# Editing a nanobody against ribosomal protein bS16

The site on bS16, a protein of the bacterial small ribosomal subunit, posed a problem of mixed chemistry. Two helices and their adjoining loops presented aliphatic side chains and exposed backbone alongside positively charged lysines and arginines. A binder had to cover the nonpolar surface while accommodating those charges. The structures and outcomes described here were all computed, and none rests on a binding measurement.

Target sequence: MLTIRLSRIGKKKKPYYRVVVIERTRPRDGRVKEAVGTYDPLKKPAEIKLDAERIKHWIGLGAQPSDTVRSFLRQQKIA

Starting nanobody (VHH) sequence: EVKLVESGGGLVQPGGSLRLSCAASGSTSGLFIMGWYRQTPGKQRDLVADIYDDGYTIYGDSVKGRFTISRDNTKNTVYLQMNSLKPEDTAVYYCYGLFTNRGQYWGQGTQVTVSS

Backbone model:
């Protein structure tokens, strides 16, 4: 199952995220296909950076964005 | 595959209105986004309006409040109602579609000209 979701890469008490395209294999440790953005919730305002063309490419191949990524797409006016 | 066909473009005076249509035909399952982009010569395509599979809409800053995107799911057709047209709206308008598992598609474009 191909998905686009957040992957946390920050330290304790310093959250920072990549937005990744990942294929879930069994067990739960799927491989990242591509990093397509970042999310820094500690900035004011929170910083969302998305690679729109790559995200649209993967959706076209069947990747399913998480609810959070769908919200990010709308906030960034992606498409 | 999916084919997108635009219609409704033309010449209009400032302050006028036009309604664009884009019909999607072929295997249209998986519709995620349909919408409109516009391009003037020598510039990149700019977002005009998108409508998502759940009905959420997005507008470019320069057209918000003047343009309205809508969708007729029974005919796989999206519409762009363009009101209060200005010379700066002159461009080729392209229909765009993103379909899960099928990819991205562009229409051939329709010319909109707002006369000076």
């Amino acid at each position: 199952m191909l998905t686009i979701r957040l992957s946390r890469i920050g330290k304790k008490k310093k959250p920072y995220y990549r937005v990744v395209v990942i294929e879930r294999t069994r067990p739960r440790d799927g491989r990242v296909k591509e990093a397509v953005g970042t999310y820094d919730p500690l900035k004011k305002p929170a910083e969302i950076k998305l690679d729109a063309e790559r995200i649209k490419h993967w959706i076209g191949l069947g990747a399913q964005p998480s609810d959070t990524v769908r919200s990010f797409l709308r906030q960034q006016k992606i498409a | 595959e999916v084919k997108l066909v635009e219609s409704g473009g033309g010449l209009v005076q400032p302050g006028g209105s036009l309604r664009l249509s884009c019909a999607a035909s072929g295997s249209t399952s998986g519709l995620f986004i349909m919408g409109w982009y516009r391009q003037t010569p020598g510039k990149q395509r700019d977002l005009v309006a998108d409508i998502y599979d759940d009905g959420y809409t997005i507008y470019g800053d320069s057209v918000k409040g003047r343009f309205t995107i809508s969708r007729d799911n029974t005919k796989n057709t999206v519409y762009l109602q363009m009101n209060s047209l200005k010379p700066e709206d002159t461009a080729v308008y392209y229909c765009y579609g993103l379909f899960t598992n099928r990819g991205q598609y562009w229409g051939q474009g329709t010319q909109v000209t707002v006369s000076s």

Residues are numbered sequentially along each chain, with no antibody numbering scheme. Each variant was compared with the parent sequence, meaning the best design up to that point.

## L98F

With L98F in the binder's CDR3, predicted affinity fell sharply. The leucine had rested against K56 and I59 of a target helix, whereas the phenylalanine variant could not be placed reliably on the target. A rigid aromatic ring may have been too bulky for that space.

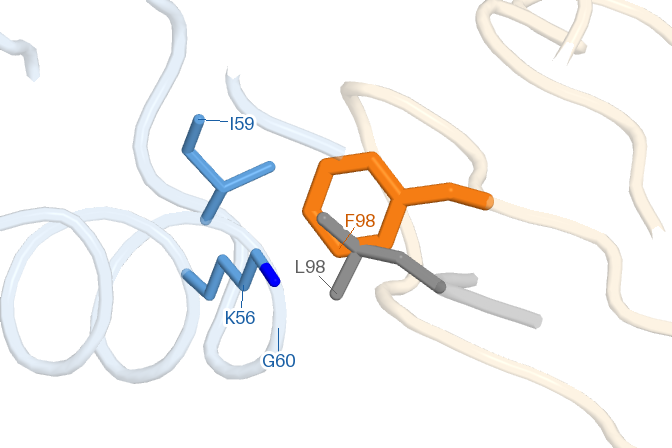
L98F beside target K56, I59 and G60, with the old side chain in gray, the new one in orange and target residues in blue. Dashes in these pictures mark polar contacts in a single prediction; the description keeps to bonds found in a majority of the models.

## N101G

The modelled interface improved with N101G, also in CDR3. The asparagine had made a backbone-to-backbone hydrogen bond with target G60. Glycine kept that bond and added another to target I59, while binder Y96 gained contact with target A79. Glycine's conformational freedom probably let the loop fit more closely around the helix end. The edit was carried forward into the parent sequence.

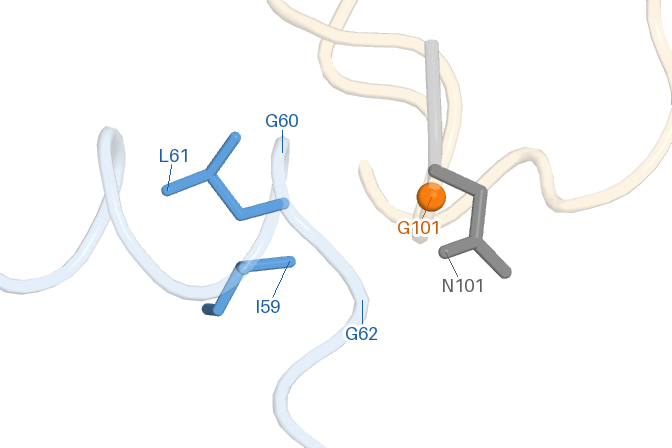
N101G with target I59, G60, L61 and G62.

## D53Y

Predicted affinity dropped steeply when CDR2 received D53Y. The aspartate had formed a salt bridge with target R70, and with tyrosine no dependable binding pose emerged. The edit both removed a complementary charge and added bulk, so either could have contributed.

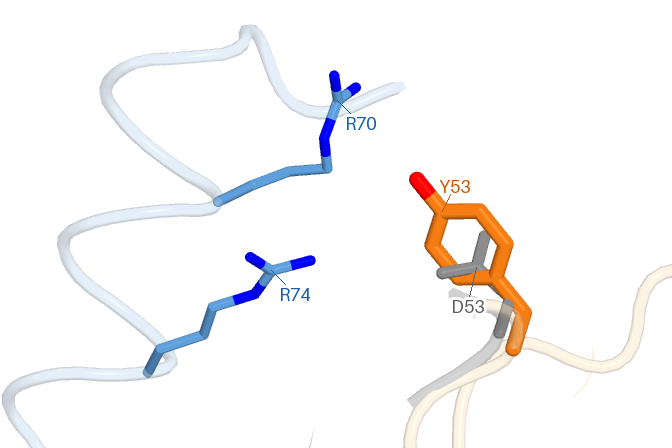
D53Y alongside target R70 and R74.

## F32V

F32V, in CDR1, made the modelled interface deteriorate badly. The phenylalanine had lain across target I59, P65, R70 and L73, bridging the two helices. The valine variant had no well-defined placement. Although also hydrophobic, valine was presumably too short to span that patch.

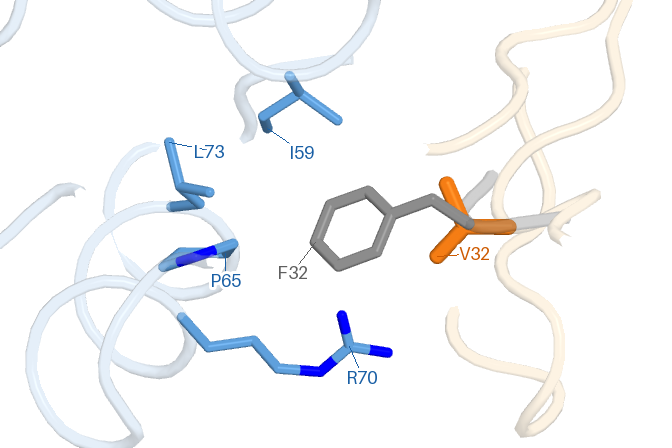
F32V amid target I59, P65, R70 and L73.

## L98S

A large fall in predicted affinity followed L98S in CDR3. Small, polar serine had little to offer in place of leucine's packing against target K56 and I59, and the pose became uncertain. Taken with the phenylalanine result, this suggested a need for a medium-sized nonpolar side chain.

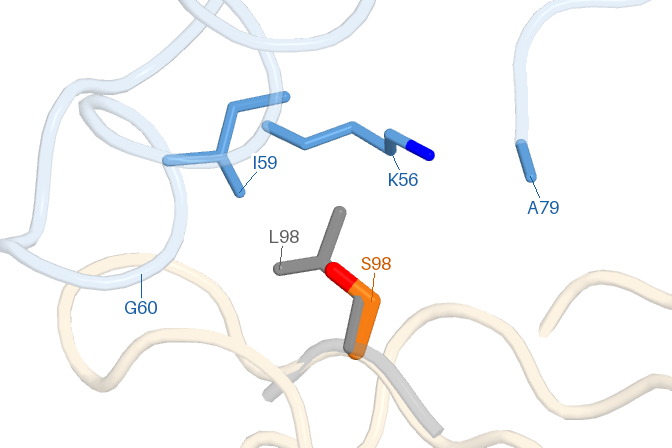
L98S overlaid on the earlier design's pose, with target K56, I59, G60 and A79.

## G103Q

The CDR3 edit G103Q left the modelled interface far poorer. The glycine's backbone had hydrogen-bonded to that of target G60, but the glutamine variant yielded no trustworthy complex. A side chain here may have obstructed the close approach of the two main chains or disfavored the loop's conformation.

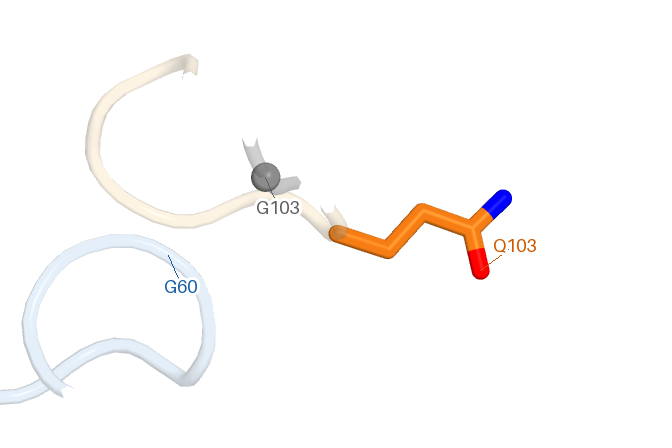
G103Q next to target G60.

## D53E

Predicted affinity held about steady with D53E in CDR2. Glutamate made the same salt bridge to target R70 as aspartate, despite its extra methylene group. Set against the tyrosine variant, this suggested that negative charge mattered more than exact reach. With no clear gain, the parent sequence kept D53.

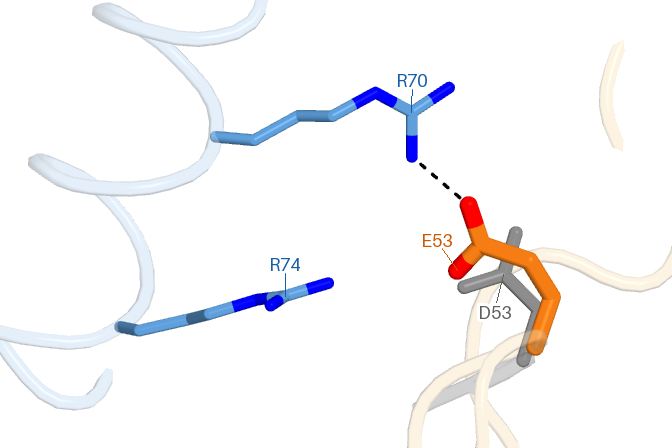
D53E alongside target R70 and R74.

## F99A

F99A in CDR3 caused a severe deterioration of the modelled interface. Both phenylalanine and alanine only grazed target I59 and G60, so the contact changes lay elsewhere. Binder Y37 lost its packing on target A79, I58 its packing on R74, and Y59 its backbone hydrogen bond to K77. New contacts from binder L47 to target A79 and from D54 to R70 did not compensate. The ring may have supported the binder's own structure, although the contacts alone could not establish that.

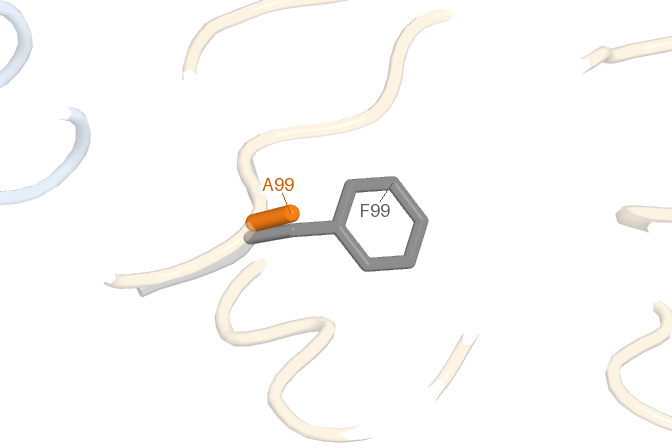
Close-up of F99A, with no target residue near enough to be drawn.

## G101R

When G101R was introduced into CDR3, predicted affinity fell a long way. Arginine retained the backbone bond to target G60 and packed on G62, but the bond to I59 disappeared, as did binder T100's contact with G62. Neither asparagine nor arginine had made both backbone bonds, which supported the idea that this turn fitted best without a side chain. The added positive charge may also have been unwelcome near a basic surface.

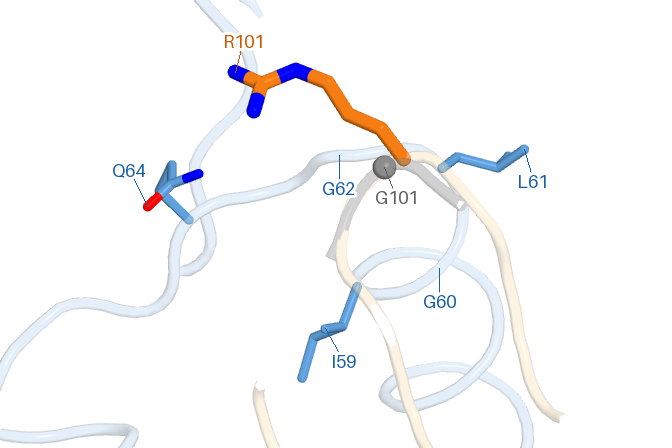
G101R with target I59, G60, L61, G62 and Q64.

## F32T

The modelled interface deteriorated greatly with F32T in CDR1. In place of the ring's packing on target I59, P65, R70 and L73, there was no credible pose to inspect. Threonine resembles valine in shape but is more polar, and their similar outcomes pointed to the missing broad ring as the likely cause.

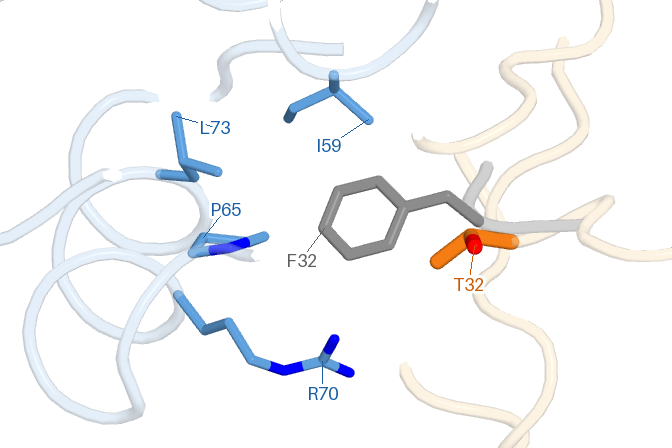
F32T superimposed on the earlier design's pose, with target I59, P65, R70 and L73.

## D50W

D50W, at the base of CDR2, brought a steep decline in predicted affinity. The aspartate had sat against A79, the target's last residue, and the tryptophan variant found no convincing orientation. The large indole probably crowded the target's tail, though the lost negative charge may also have counted.

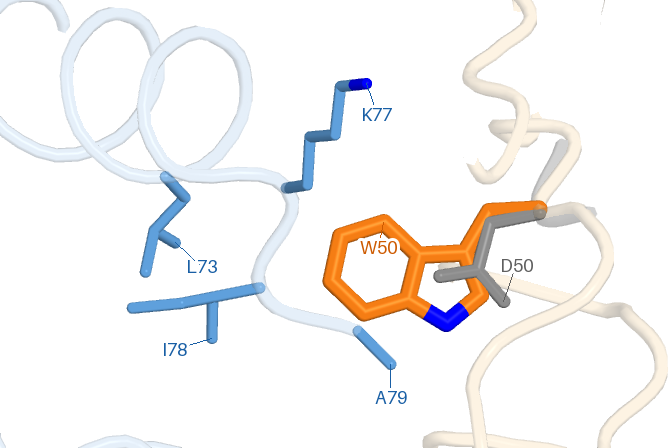
D50W laid onto the earlier design's pose, with target L73, K77, I78 and A79.

## F99H

Predicted affinity was much lower with F99H in CDR3. Histidine, like phenylalanine, made only marginal contact with target I59 and G60. Binder F32 lost its contact with target P65, and the Y37 packing on A79 and the Y59 bond to K77 vanished, as they had with alanine. A smaller, more polar ring was apparently no substitute, again suggesting an indirect, structural role for phenylalanine.

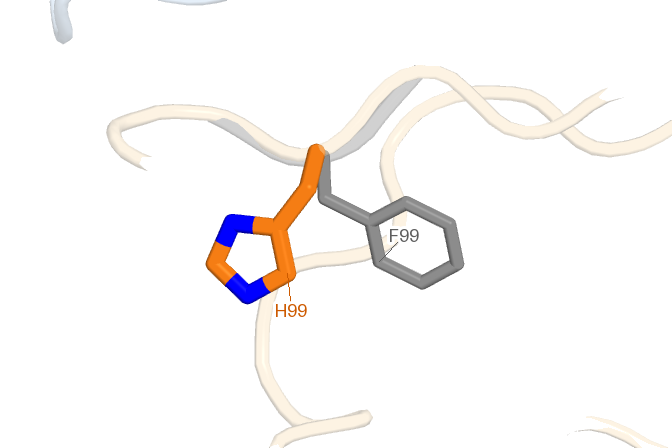
Close-up of F99H, where no target residue lies within drawing range.

## I58R

With I58R in CDR2, predicted affinity rose. Isoleucine had packed on target R74 and K77. Arginine packed on R74 and I78 and hydrogen-bonded to the backbone of L73 and Q76. Its guanidinium group was well suited to carbonyls exposed at a helix end, and those bonds plausibly outweighed its proximity to the like charge of target K56.

The surrounding contacts shifted too. Binder I33, Y37 and D50 all let go of target A79, while Y37 gained a hydrogen bond to K56 and L47 packed on I78. The benefit may therefore have come partly from this rearrangement. I58R joined N101G in the parent sequence.

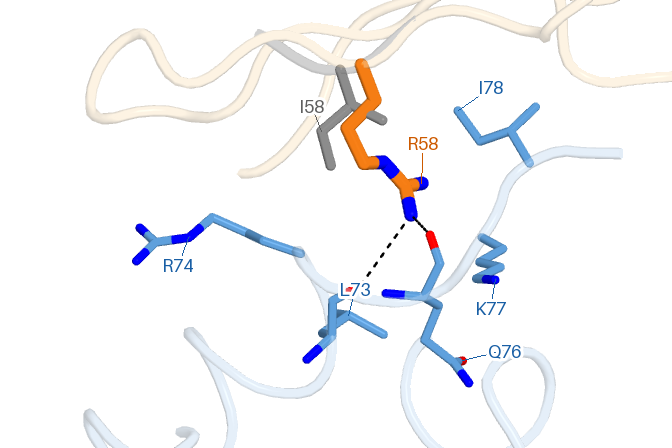
I58R with target L73, R74, Q76, K77 and I78.

## Y52T

Y52T in CDR2 degraded the modelled interface severely. Tyrosine had covered target L73 and R74, whereas the threonine variant could not be positioned with any certainty. Threonine still carried a hydroxyl, but probably lacked the reach and flat surface needed to lie against those side chains.

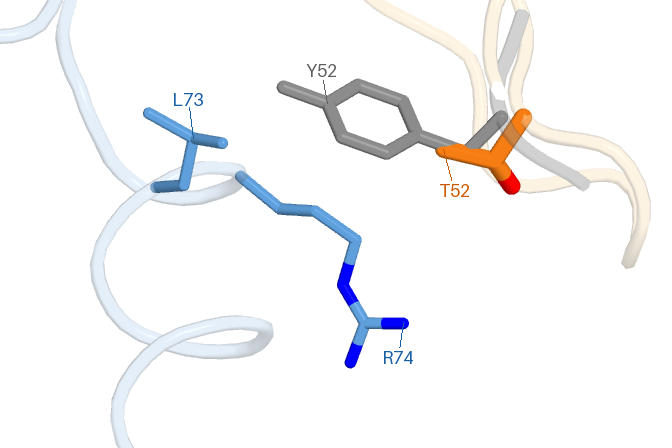
Y52T overlaid on the earlier design's pose, with target L73 and R74.

## I33F

Predicted affinity fell with I33F in CDR1. Isoleucine had only brushed target K56, and phenylalanine merely brushed I78 instead. Binder Y37 lost its hydrogen bond to target K56, and L47 its packing on I78. Binder R58 was no longer close to K56, but any relief from repulsion was insufficient. The larger ring seemed to disturb neighboring contacts without making a substantial one itself.

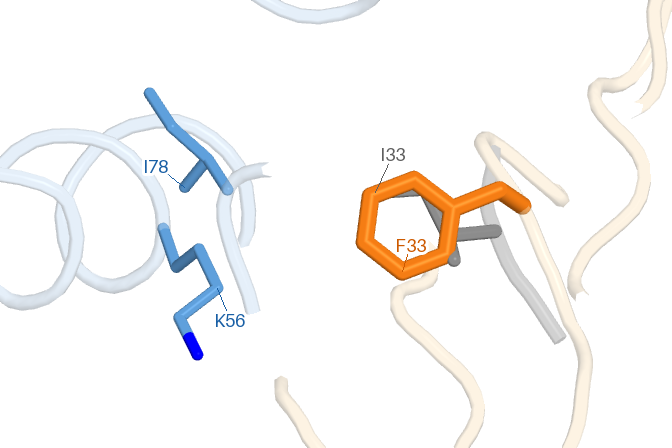
I33F with target K56 and I78.

## Y52F

The modelled interface deteriorated with Y52F in CDR2, though less than with threonine. Phenylalanine preserved the packing on target L73 and R74, but binder L47 lost contact with target I78. One like-charge pairing, binder R58 with target K56, gave way to another, binder K64 with target K77. The ring thus appeared to do much of the work, while the hydroxyl's contribution was not explained by any direct contact.

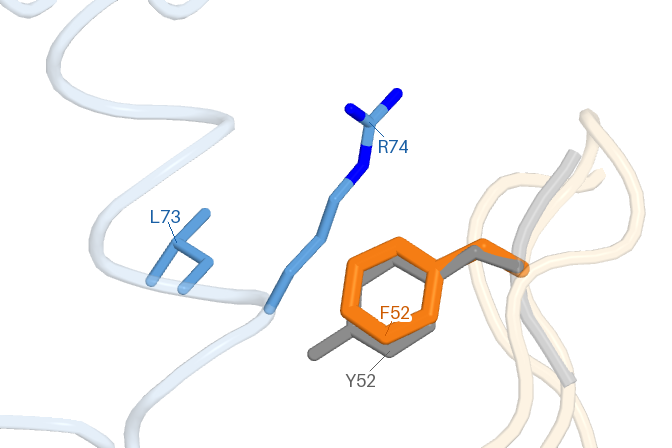
Y52F against target L73 and R74.

## N101G and I58R together

The best design carried N101G and I58R. Its predicted affinity was far higher than that of the starting nanobody, although confidence in the modelled interface was only moderate.

Final sequence: EVKLVESGGGLVQPGGSLRLSCAASGSTSGLFIMGWYRQTPGKQRDLVADIYDDGYTRYGDSVKGRFTISRDNTKNTVYLQMNSLKPEDTAVYYCYGLFTGRGQYWGQGTQVTVSS

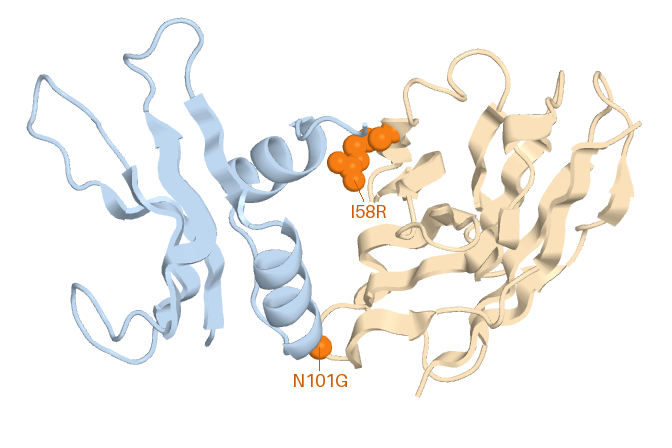
The whole final complex, with the target in pale blue, the binder in pale orange and the side chains that differ from the start as orange spheres.

## What the predictions favored on bS16

The predictions favored close nonpolar packing on the target's helices. That meant a broad ring at binder F32 across target I59, P65, R70 and L73, a medium aliphatic side chain at L98 against K56 and I59, and tyrosine at position 52 over L73 and R74. Binder F99 was worth keeping despite its minimal direct contact.

Around that core, the models preferred hydrogen bonds to exposed target backbone. Glycines at binder positions 101 and 103 suited the helix end at target I59 and G60, while arginine at 58 reached the backbone of L73 and Q76. Either acidic residue served at binder position 53 opposite target R70. Binder D54 paired with target R74, though it was never edited.

The changes to avoid, by these predictions, were shrinking the aromatic residues, replacing L98 with something much larger or small and polar, adding side chains to the two CDR3 glycines, exchanging the acid at 53 for a neutral ring, and placing bulky aromatics at binder positions 33 or 50.